The surface we're looking at today belongs to a DUF2511 domain-containing protein from Serratia. Our binder, an antibody Fv, covered a patch made of a proline-bearing loop, some strands and their connecting turns, and the end of a helix with the loop that follows it.

Here is the target: MKKILTTVLLTALFFSPVSFAKPPQVIEKSEYKGQWPFSFKEGALQCIKGGAFVLDYDSGKMYALTGLARSIASRVGALPLEPDSEVWLDDPNDPGSKISLSNMTSKALALCDE

And here is the starting antibody: VH: QVQLQESGPGLVKPSETLSLTCTVSGFSITSDNLHWVRQAPGKGLEWLGVIGKDGDTFYNTPFTSRLTISVDTSKNQFSLKLSSVTAADTAVYYCARGDPSQLAHWGQGTLVTVSS VL: EIVLTQSPDFQSVTPKEKVTITCRASQSVYDNLHWYQQKPDQSPKLLIKHVFILDSGIPSRFSGSGSGTDFTLTINSLEAEDAATYYCQQSYDDPWTFGQGTKLEIK

Folding the sequences together gives this model.
């Protein structure tokens, strides 16, 4: 069961917008619309300090999806996601290319909604 | 088989520099982030700092002026130097390999006593 | 710096019982919360990564749950070898921090 941790927003309209970083978003291959880019079947997207990450629930490894995420990966216990990685799948419809990460990256960056 | 082993003097005089070395085997020191953690007798774990695979260091706030973590790739070793020690620095010191599962590999720990 | 507060500090337990240990973070760490076990005179051992993912070789009686600021380590059917001190640790922000520890003893 996917739950967004929601703090009850009690801020009055007179304050600066209450910035609340969104919780990690669970992603599942079985529920995904489009071409799934990962070798694992379930994980979570997360924004940390403006960088996009994905956690592989099978291995417990977290991977950087953006340049900013790569630059801070070691500080949060994450790895860069390299094109020769076993985790990032080849595109069977375009030999020599990897399946696009752009949709996953956009979803994860939407969680940075500070 | 990954192994880490701390070594260094067990006794250090106040105001002097505590110096420890961690010798690693089963992995290259340049491929991982490397951490120091300590534990005062009967107390909890305290993270001291990390040296990243690119040589960047990050130190816990109380130690920023006294702590140096460095690497010697030719010996597959990394080290800790803590200057101006006091009795409060008496602890078991651990080196640890940071990997995607956080601190998954730890050395055995070495007790350092700061005493006159 | 993110402070992690564990509860209880100490618990004396009977074998085969269920044990829960809590960890509360001073700010959200999302799912960047990990658990370690330290037996007397030993180095810490990683148990659980990212709230609920068991490290390799860890018995299934261990589990983790929670998110954001409130986390729980559960031992279903305690074994004698589980007598140890347990620590939570966050990796969301530097410096990395540990909880103060929870000591479990066997009655």
């Amino acid at each position: 069961m996917k739950k967004i941790l929601t703090t009850v927003l009690l801020t009055a309209l007179f304050f600066s917008p209450v910035s609340f970083a969104k919780p990690p978003q669970v992603i599942e291959k079985s529920e995904y619309k489009g071409q799934w880019p990962f070798s694992f079947k379930e994980g979570a997207l997360q924004c940390i300090k403006g960088g996009a990450f994905v956690l592989d629930y099978d291995s417990g490894k977290m991977y950087a999806l953006t340049g900013l995420a790569r630059s801070i990966a070691s500080r949060v216990g994450a790895l860069p996601l390299e094109p020769d990685s076993e985790v990032w799948l080849d595109d069977p419809n375009d030999p020599g290319s990897k399946i696009s990460l752009s949709n996953m990256t956009s979803k994860a960056l939407a969680l940075c909604d500070e | 088989q990954v192994q880490l082993q701390e070594s260094g003097p067990g006794l250090v005089k106040p105001s002097e520099t505590l110096s420890l070395t961690c010798t690693v085997s089963g992995f290259s020191i340049t491929s991982d982030n490397l951490h120091w953690v300590r534990q005062a007798p009967g107390k909890g774990l305290e993270w001291l700092g990390v040296i990243g695979k690119d040589g960047d260091t990050f130190y816990n706030t109380p130690f920023t002026s006294r702590l140096t973590i460095s690497v010697d790739t030719s010996k597959n070793q990394f080290s800790l130097k803590l200057s101006s020690v006091t009795a409060a620095d008496t602890a078991v010191y651990y080196c640890a390999r940071g990997d995607p599962s956080q601190l998954a590999h730890w050395g055995q720990g070495t007790l350092v006593t700061v005493s006159s | 710096e993110i402070v992690l507060t564990q509860s209880p500090d100490f618990q004396s337990v009977t074998p085969k019982e269920k044990v829960t240990i809590t960890c509360r973070a001073s700010q959200s760490v999302y799912d960047n919360l990990h658990w370690y076990q330290q037996k007397p005179d030993q180095s810490p051992k990683l148990l659980i990564k990212h709230v609920f993912i068991l490290d390799s070789g860890i018995p299934s009686r261990f589990s983790g749950s929670g998110s954001g600021t409130d986390f729980t380590l559960t031992i279903n059917s305690l074994e004698a070898e589980d007598a140890a001190t347990y620590y939570c640790q966050q990796s969301y922000d530097d410096p990395w921090t540990f909880g103060q520890g929870t000591k479990l003893e066997i009655k």

Every structure and binding outcome I'll describe was estimated by computation, and none has been measured. Numbering runs sequentially along each chain, without an antibody scheme.

At the start, the light chain lay across the target's A21 to P24 loop and the strand region from Q46 to G60, while the heavy chain met S74, R75, K61 and L79. Each mutant was made from, and compared with, the best design so far, which I'll call the parent sequence.

## Mutant 1

After light-chain F52M and S91Y, predicted binding of the target deteriorated sharply. F52 had rested against target Y57, while S91 had only grazed target R75 and V76. The mutant could not be placed with confidence. Perhaps tyrosine was too bulky, perhaps the phenyl ring was missed; we can't separate the two here.

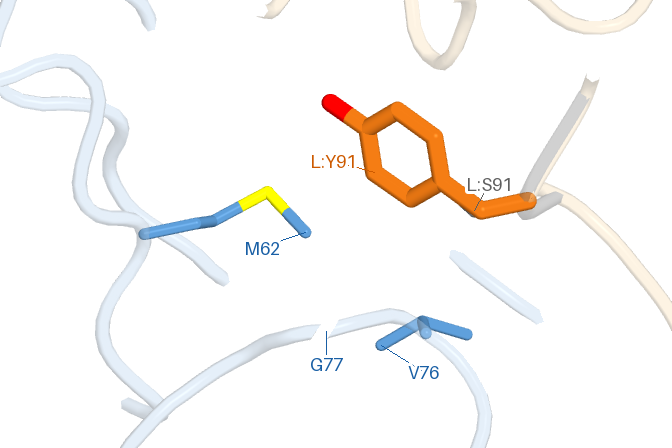
Light-chain S91Y is laid onto the parent's pose beside target M62, V76 and G77, with the old side chain gray, the new one orange and the target's residues blue. Dashes in these pictures mark polar contacts in a single prediction; the discussion ignores those that don't recur across predictions.

## Mutant 2

With light-chain N32F and S91T applied, binding was predicted to go down. N32 had hydrogen-bonded to target Q46, which a phenylalanine side chain cannot do. That is a plausible cause, but threonine also added bulk near target V76, and there was no reliable pose to inspect.

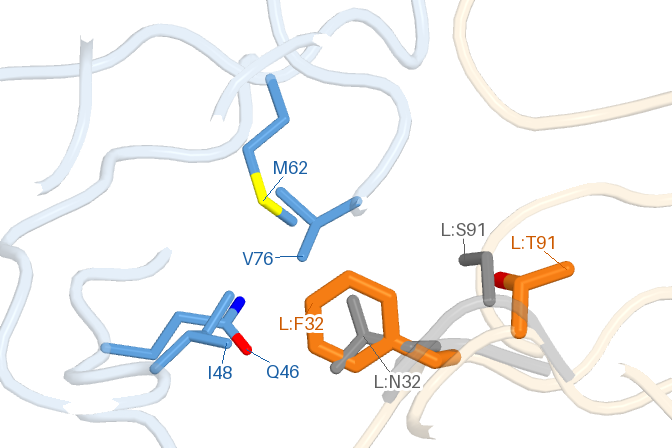
Light-chain N32F and S91T appear with target Q46, I48, M62 and V76.

## Mutant 3

Modelled affinity after light-chain D31M and S91Q stood above that of the parent sequence. D31 had touched target P24 and hydrogen-bonded to Q46. Methionine gave up that bond, kept P24 and reached target Y57, suggesting that a nonpolar side chain suited these rings. Q91 only skimmed target V76 and G77, and heavy-chain S101 gained a hydrogen bond to the G77 backbone. Both substitutions were carried forward.

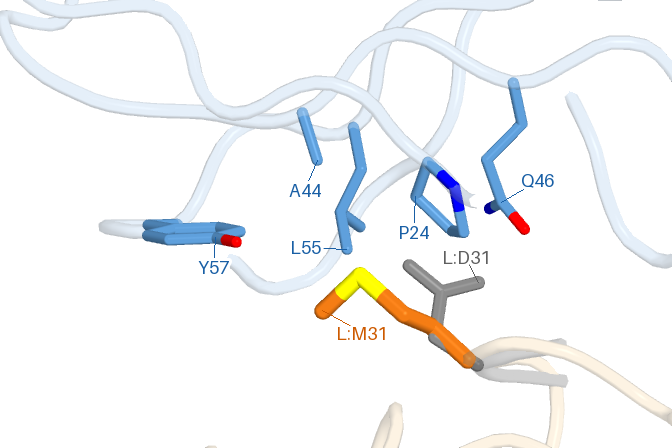
Light-chain D31M is shown among target P24, A44, Q46, L55 and Y57.

## Mutant 4

Following light-chain M31N and D94K, computed binding deteriorated badly, and no dependable pose emerged. Asparagine put a short polar group where methionine had met target P24 and Y57. D94 had formed a salt bridge with target R75, which lysine would tend to repel. Either could have done the damage.

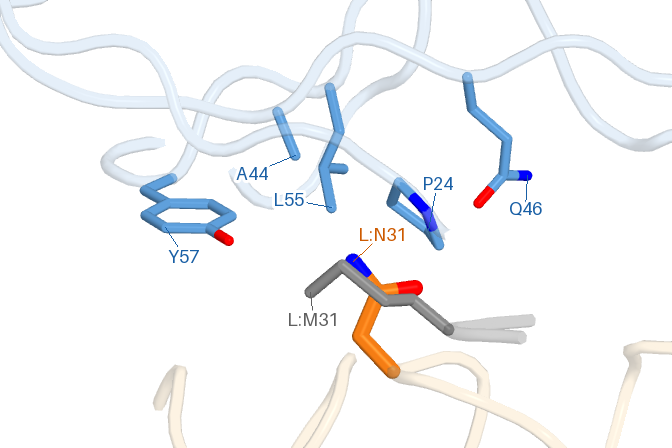
Here is light-chain M31N, with target P24, A44, Q46, L55 and Y57.

## Mutant 5

When light-chain Y92F and W96Y were introduced, predicted binding went down. F92 still leaned on target I48. Y96 kept tryptophan's hydrogen bond to the target R75 backbone but no longer packed against that residue. I'd suspect the smaller ring at 96, although neither substitution was tried alone.

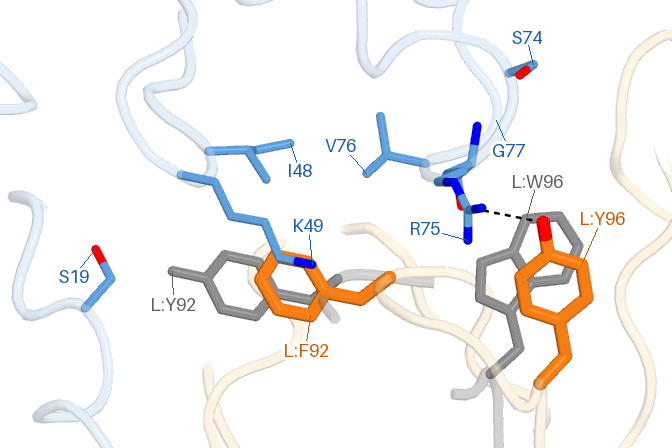
Light-chain W96Y and Y92F are drawn with target S19, I48, K49 and S74 through G77.

## Mutant 6

Expected affinity after light-chain H50L and F52M stood far below that of the parent sequence. H50 had lain against target L55, and F52 against Y57. The replacements were hydrophobic but lacked flat rings, so shape may have mattered, though the complex was too uncertain to show new contacts.

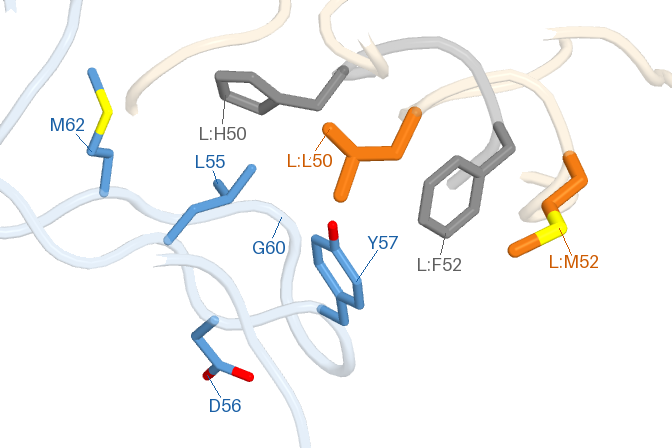
Light-chain H50L and F52M appear beside target L55, D56, Y57, G60 and M62.

## Mutant 7

After light-chain K49S and D93Y, predicted binding remained comparable. Serine lost the light-chain lysine's hydrogen bond to the target S59 backbone. Y93 stayed against the target's own K49, without aspartate's salt bridge. New contacts may have compensated, including a hydrogen bond from heavy-chain S101 to the target G60 backbone. The parent sequence was retained.

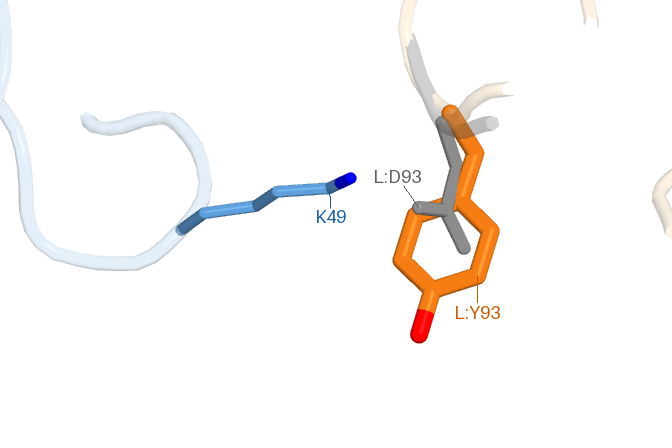
Light-chain D93Y is shown with target K49.

## Mutant 8

With light-chain M31P and V51A, binding was expected to go down steeply. Position 51 had no steady contact before or after. P31 kept target P24 and exchanged Y57 for Q46, but its neighbour, light-chain Y30, lost its hydrogen bond to the target A21 backbone and its packing against A21 and P23.

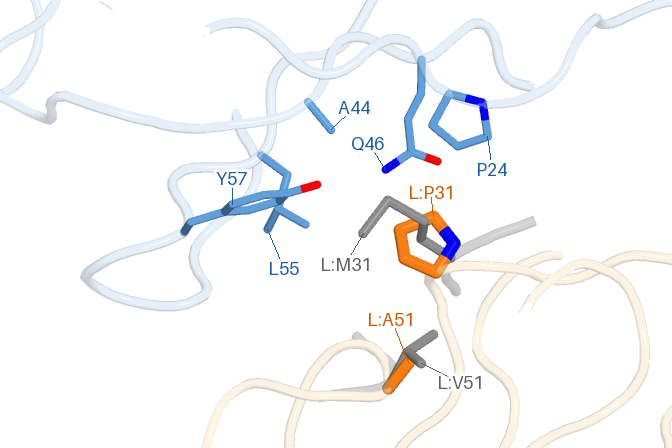
Light-chain M31P and V51A are drawn with target P24, A44, Q46, L55 and Y57.

## Mutant 9

Computed affinity after light-chain M31P alone stood far below that of the parent sequence, so the drop did not require V51A. Proline touched target P24, Q46 and L55, yet light-chain Y30 lost the same contacts again. Proline restricts the backbone, and my inference is that it pulled this tyrosine out of position.

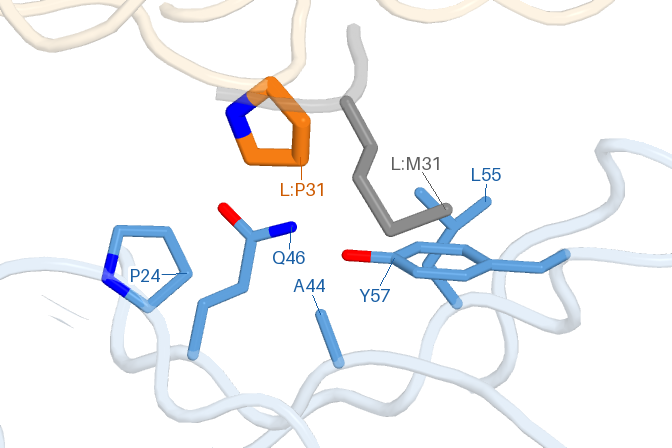
Light-chain M31P sits among target P24, A44, Q46, L55 and Y57.

## Mutant 10

Modelled binding after light-chain F52L deteriorated greatly. Phenylalanine had packed against target Y57, whereas leucine hardly reached it, and a new contact between light-chain H50 and target M62 did not make up the difference. This single substitution suggests that Y57 needed a broad aromatic partner.

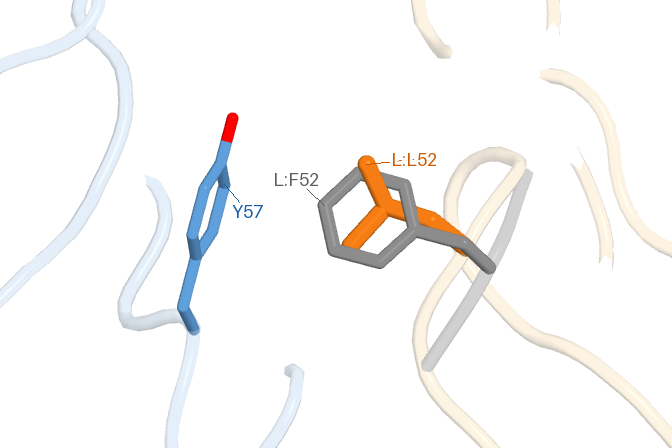
Light-chain F52L is shown beside target Y57.

## Mutant 11

Once heavy-chain P100L and light-chain D93Q were applied, predicted binding went down. Leucine touched target L79, as proline had. Glutamine stayed against target K49 but lost the salt bridge. It's tempting to blame the charge, but mutant 7 lost that bridge and held level, so the contacts don't settle this one.

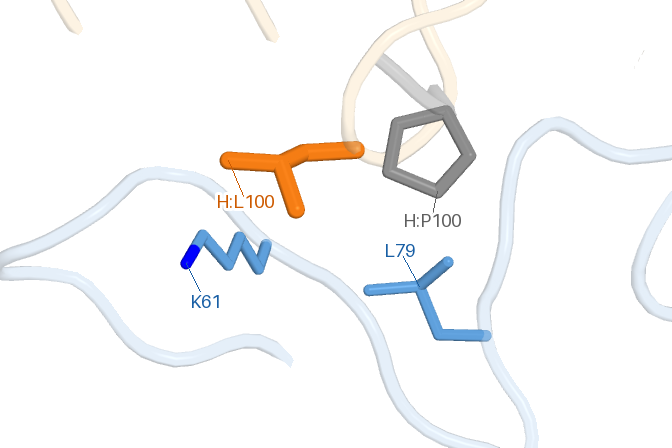
Heavy-chain P100L appears with target K61 and L79.

## Mutant 12

Predicted affinity after light-chain N32S and F52M stood far beneath that of the parent sequence. The shorter serine lost asparagine's hydrogen bond to target Q46, while methionine still met target Y57, though without a ring. Either could have hurt, and a new salt bridge from heavy-chain D99 to target K61 brought no rescue.

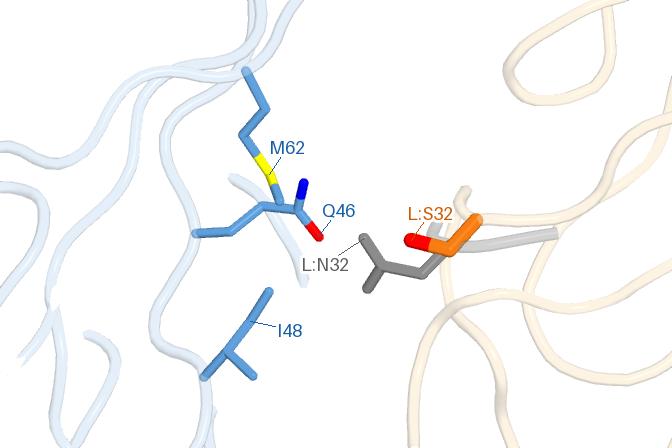
Light-chain N32S is drawn with target Q46, I48 and M62.

## Mutant 13

After light-chain Q91S, predicted binding improved. Glutamine had brushed target V76 and G77, and serine just brushed R75 and V76. The gains lay elsewhere: heavy-chain D99 formed a salt bridge with target K61, and heavy-chain P100 met G77 and A78, although some light-chain packing against target P23 and R75 was lost. Perhaps the smaller residue let the heavy chain settle closer.

This became the parent sequence. Notice that it differed from the start only by light-chain D31M, which therefore earned the credit for mutant 3.

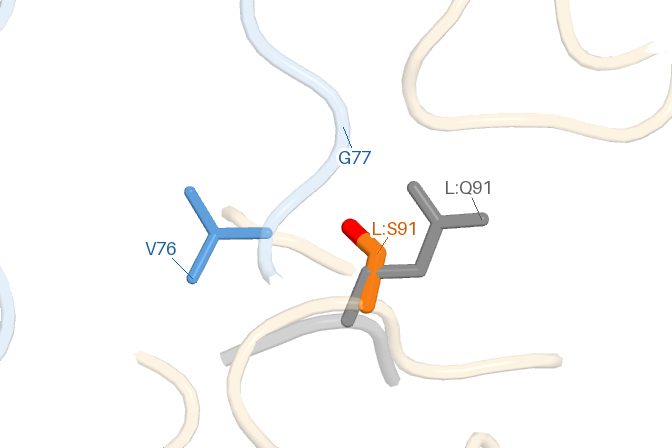
Light-chain Q91S is shown near target V76 and G77.

## Mutant 14

With heavy-chain K53V and Q102Y, computed binding went down sharply. Valine lost lysine's faint contact with target L79 and P80. Tyrosine packed against target G60, which glutamine had scarcely touched, and hydrogen-bonded to the S59 and G60 backbone. Those contacts look favorable and don't explain the result.

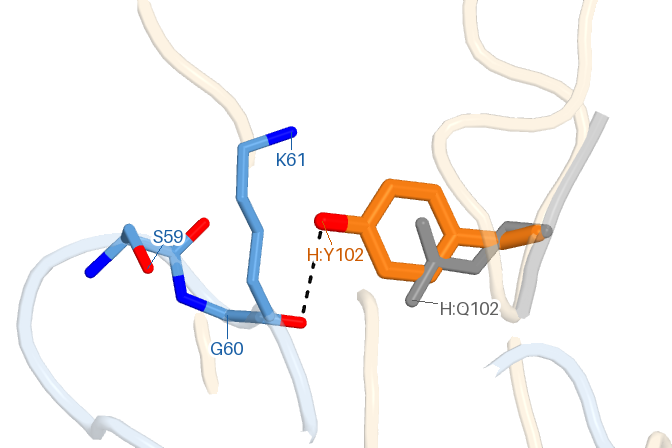
Heavy-chain Q102Y appears beside target S59, G60 and K61.

## Mutant 15

Modelled affinity after heavy-chain S101D and light-chain S91T stood far below that of the parent sequence. Both positions kept their contacts, including the backbone hydrogen bond from 101 to target G77, but light-chain M31 lost touch with target Q46. A poorly accommodated charge or crowding by threonine is possible; the contacts leave the cause open.

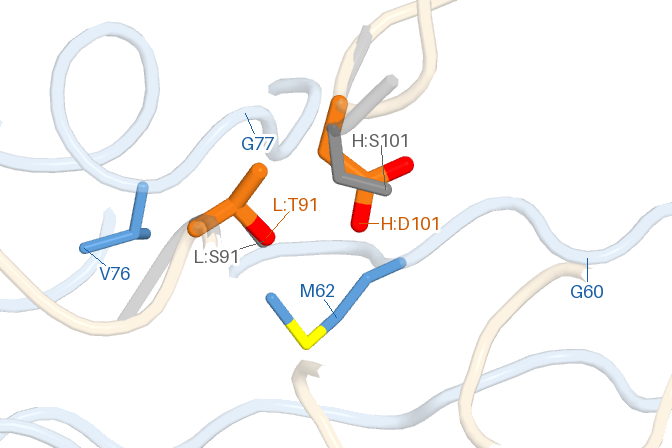
Heavy-chain S101D and light-chain S91T are drawn with target G60, M62, V76 and G77.

## Mutant 16

Following light-chain M31F and F52S, expected binding deteriorated severely. In this parent sequence, M31 nestled among target P24, A44, Q46, L55 and Y57. Phenylalanine kept only P24, and S52 made no steady contact. Both positions thus let go of Y57, which probably contributed to the loss.

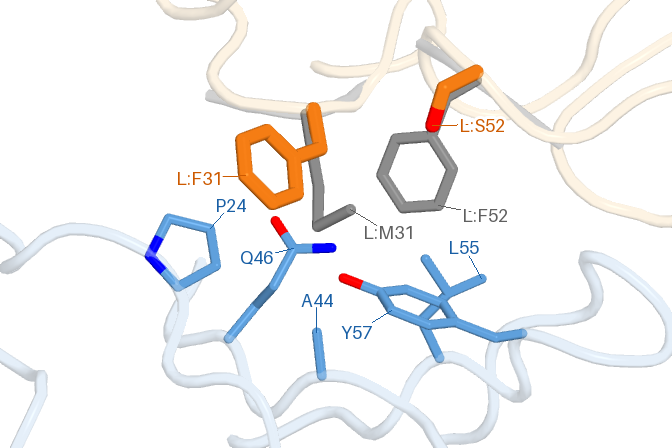
Light-chain M31F and F52S appear with target P24, A44, Q46, L55 and Y57.

## Mutant 17

When heavy-chain S101R and light-chain M31F were applied, predicted binding went down a long way. The antibody adopted a different pose. R101 left target G77 to hydrogen-bond with the D58 backbone, and F31 moved away from target P24 to lie by L55, G60, M62 and G77. Either larger side chain may have been a poor fit for the original arrangement.

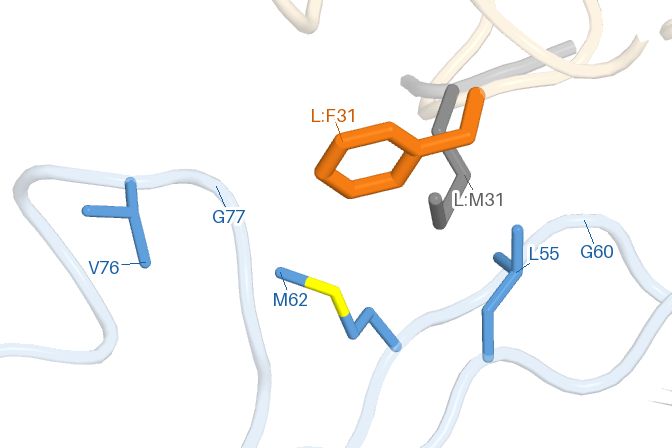
Light-chain M31F is shown with the old binder laid onto the new pose, beside target L55, G60, M62, V76 and G77.

## Mutant 18

Computed affinity after heavy-chain D99E and light-chain M31I stood above that of the parent sequence. E99 exchanged aspartate's salt bridge with target K61 for packing against L79. I31 touched a smaller patch than methionine, keeping target P24 and Q46. Light-chain W96 gained target V76, while heavy-chain P100 lost G77 and A78. Glutamate's reach or isoleucine's compact shape may have helped, but neither was isolated. Both were kept.

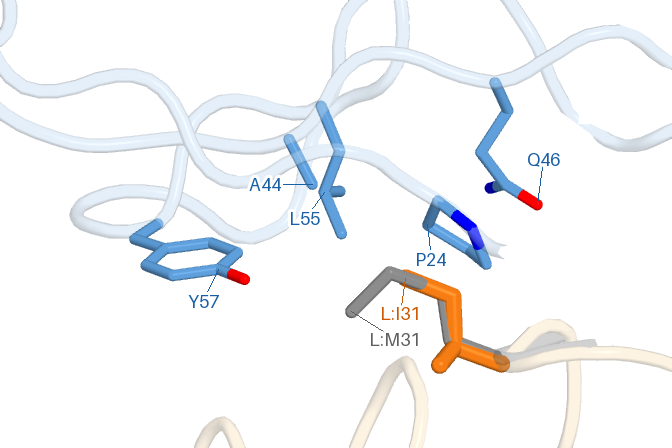
Light-chain M31I is drawn among target P24, A44, Q46, L55 and Y57.

## What the target favored

That last mutant was the best overall, with a confidently modelled interface and predicted binding far better than the start. It differed from the starting antibody by heavy-chain D99E and light-chain D31I.

Here is its sequence: VH: QVQLQESGPGLVKPSETLSLTCTVSGFSITSDNLHWVRQAPGKGLEWLGVIGKDGDTFYNTPFTSRLTISVDTSKNQFSLKLSSVTAADTAVYYCARGEPSQLAHWGQGTLVTVSS VL: EIVLTQSPDFQSVTPKEKVTITCRASQSVYINLHWYQQKPDQSPKLLIKHVFILDSGIPSRFSGSGSGTDFTLTINSLEAEDAATYYCQQSYDDPWTFGQGTKLEIK

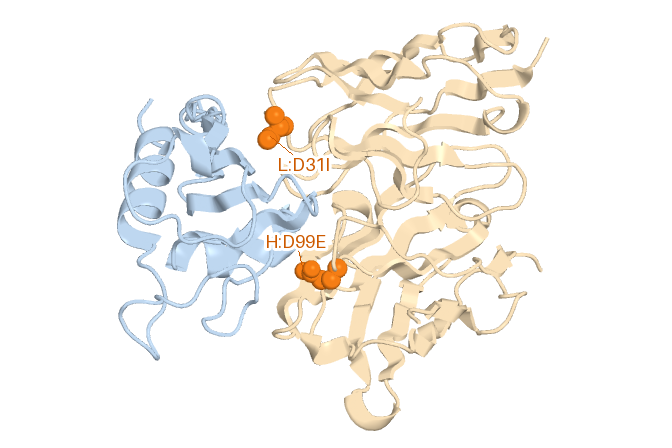
The whole final complex shows the target in pale blue and the binder in pale orange, with heavy-chain E99 and light-chain I31 as orange spheres.

So what did this target want? On the light chain, the predictions favored methionine or isoleucine at 31 against target P24, with Y30 free to reach the A21 backbone. They favored phenylalanine at 52 against target Y57, since every mutant replacing it fared far worse, and a small serine at 91. Paired substitutions gave more tentative support to light-chain N32 as a polar partner for target Q46, the H50 ring against L55, the large W96 ring against R75, and an acidic D94.

On the heavy chain, the favored design placed N33 and F58 against the target helix, E99 against L79 and P100 against K61, and it kept a small, neutral S101.

The predictions argued against proline at light-chain 31 and, less cleanly, against phenylalanine or a short polar residue there, or a charge at heavy-chain 101. Extra hydrogen bonds did not reliably help. What they favored was well-fitted nonpolar packing that left the surrounding aromatic contacts in place.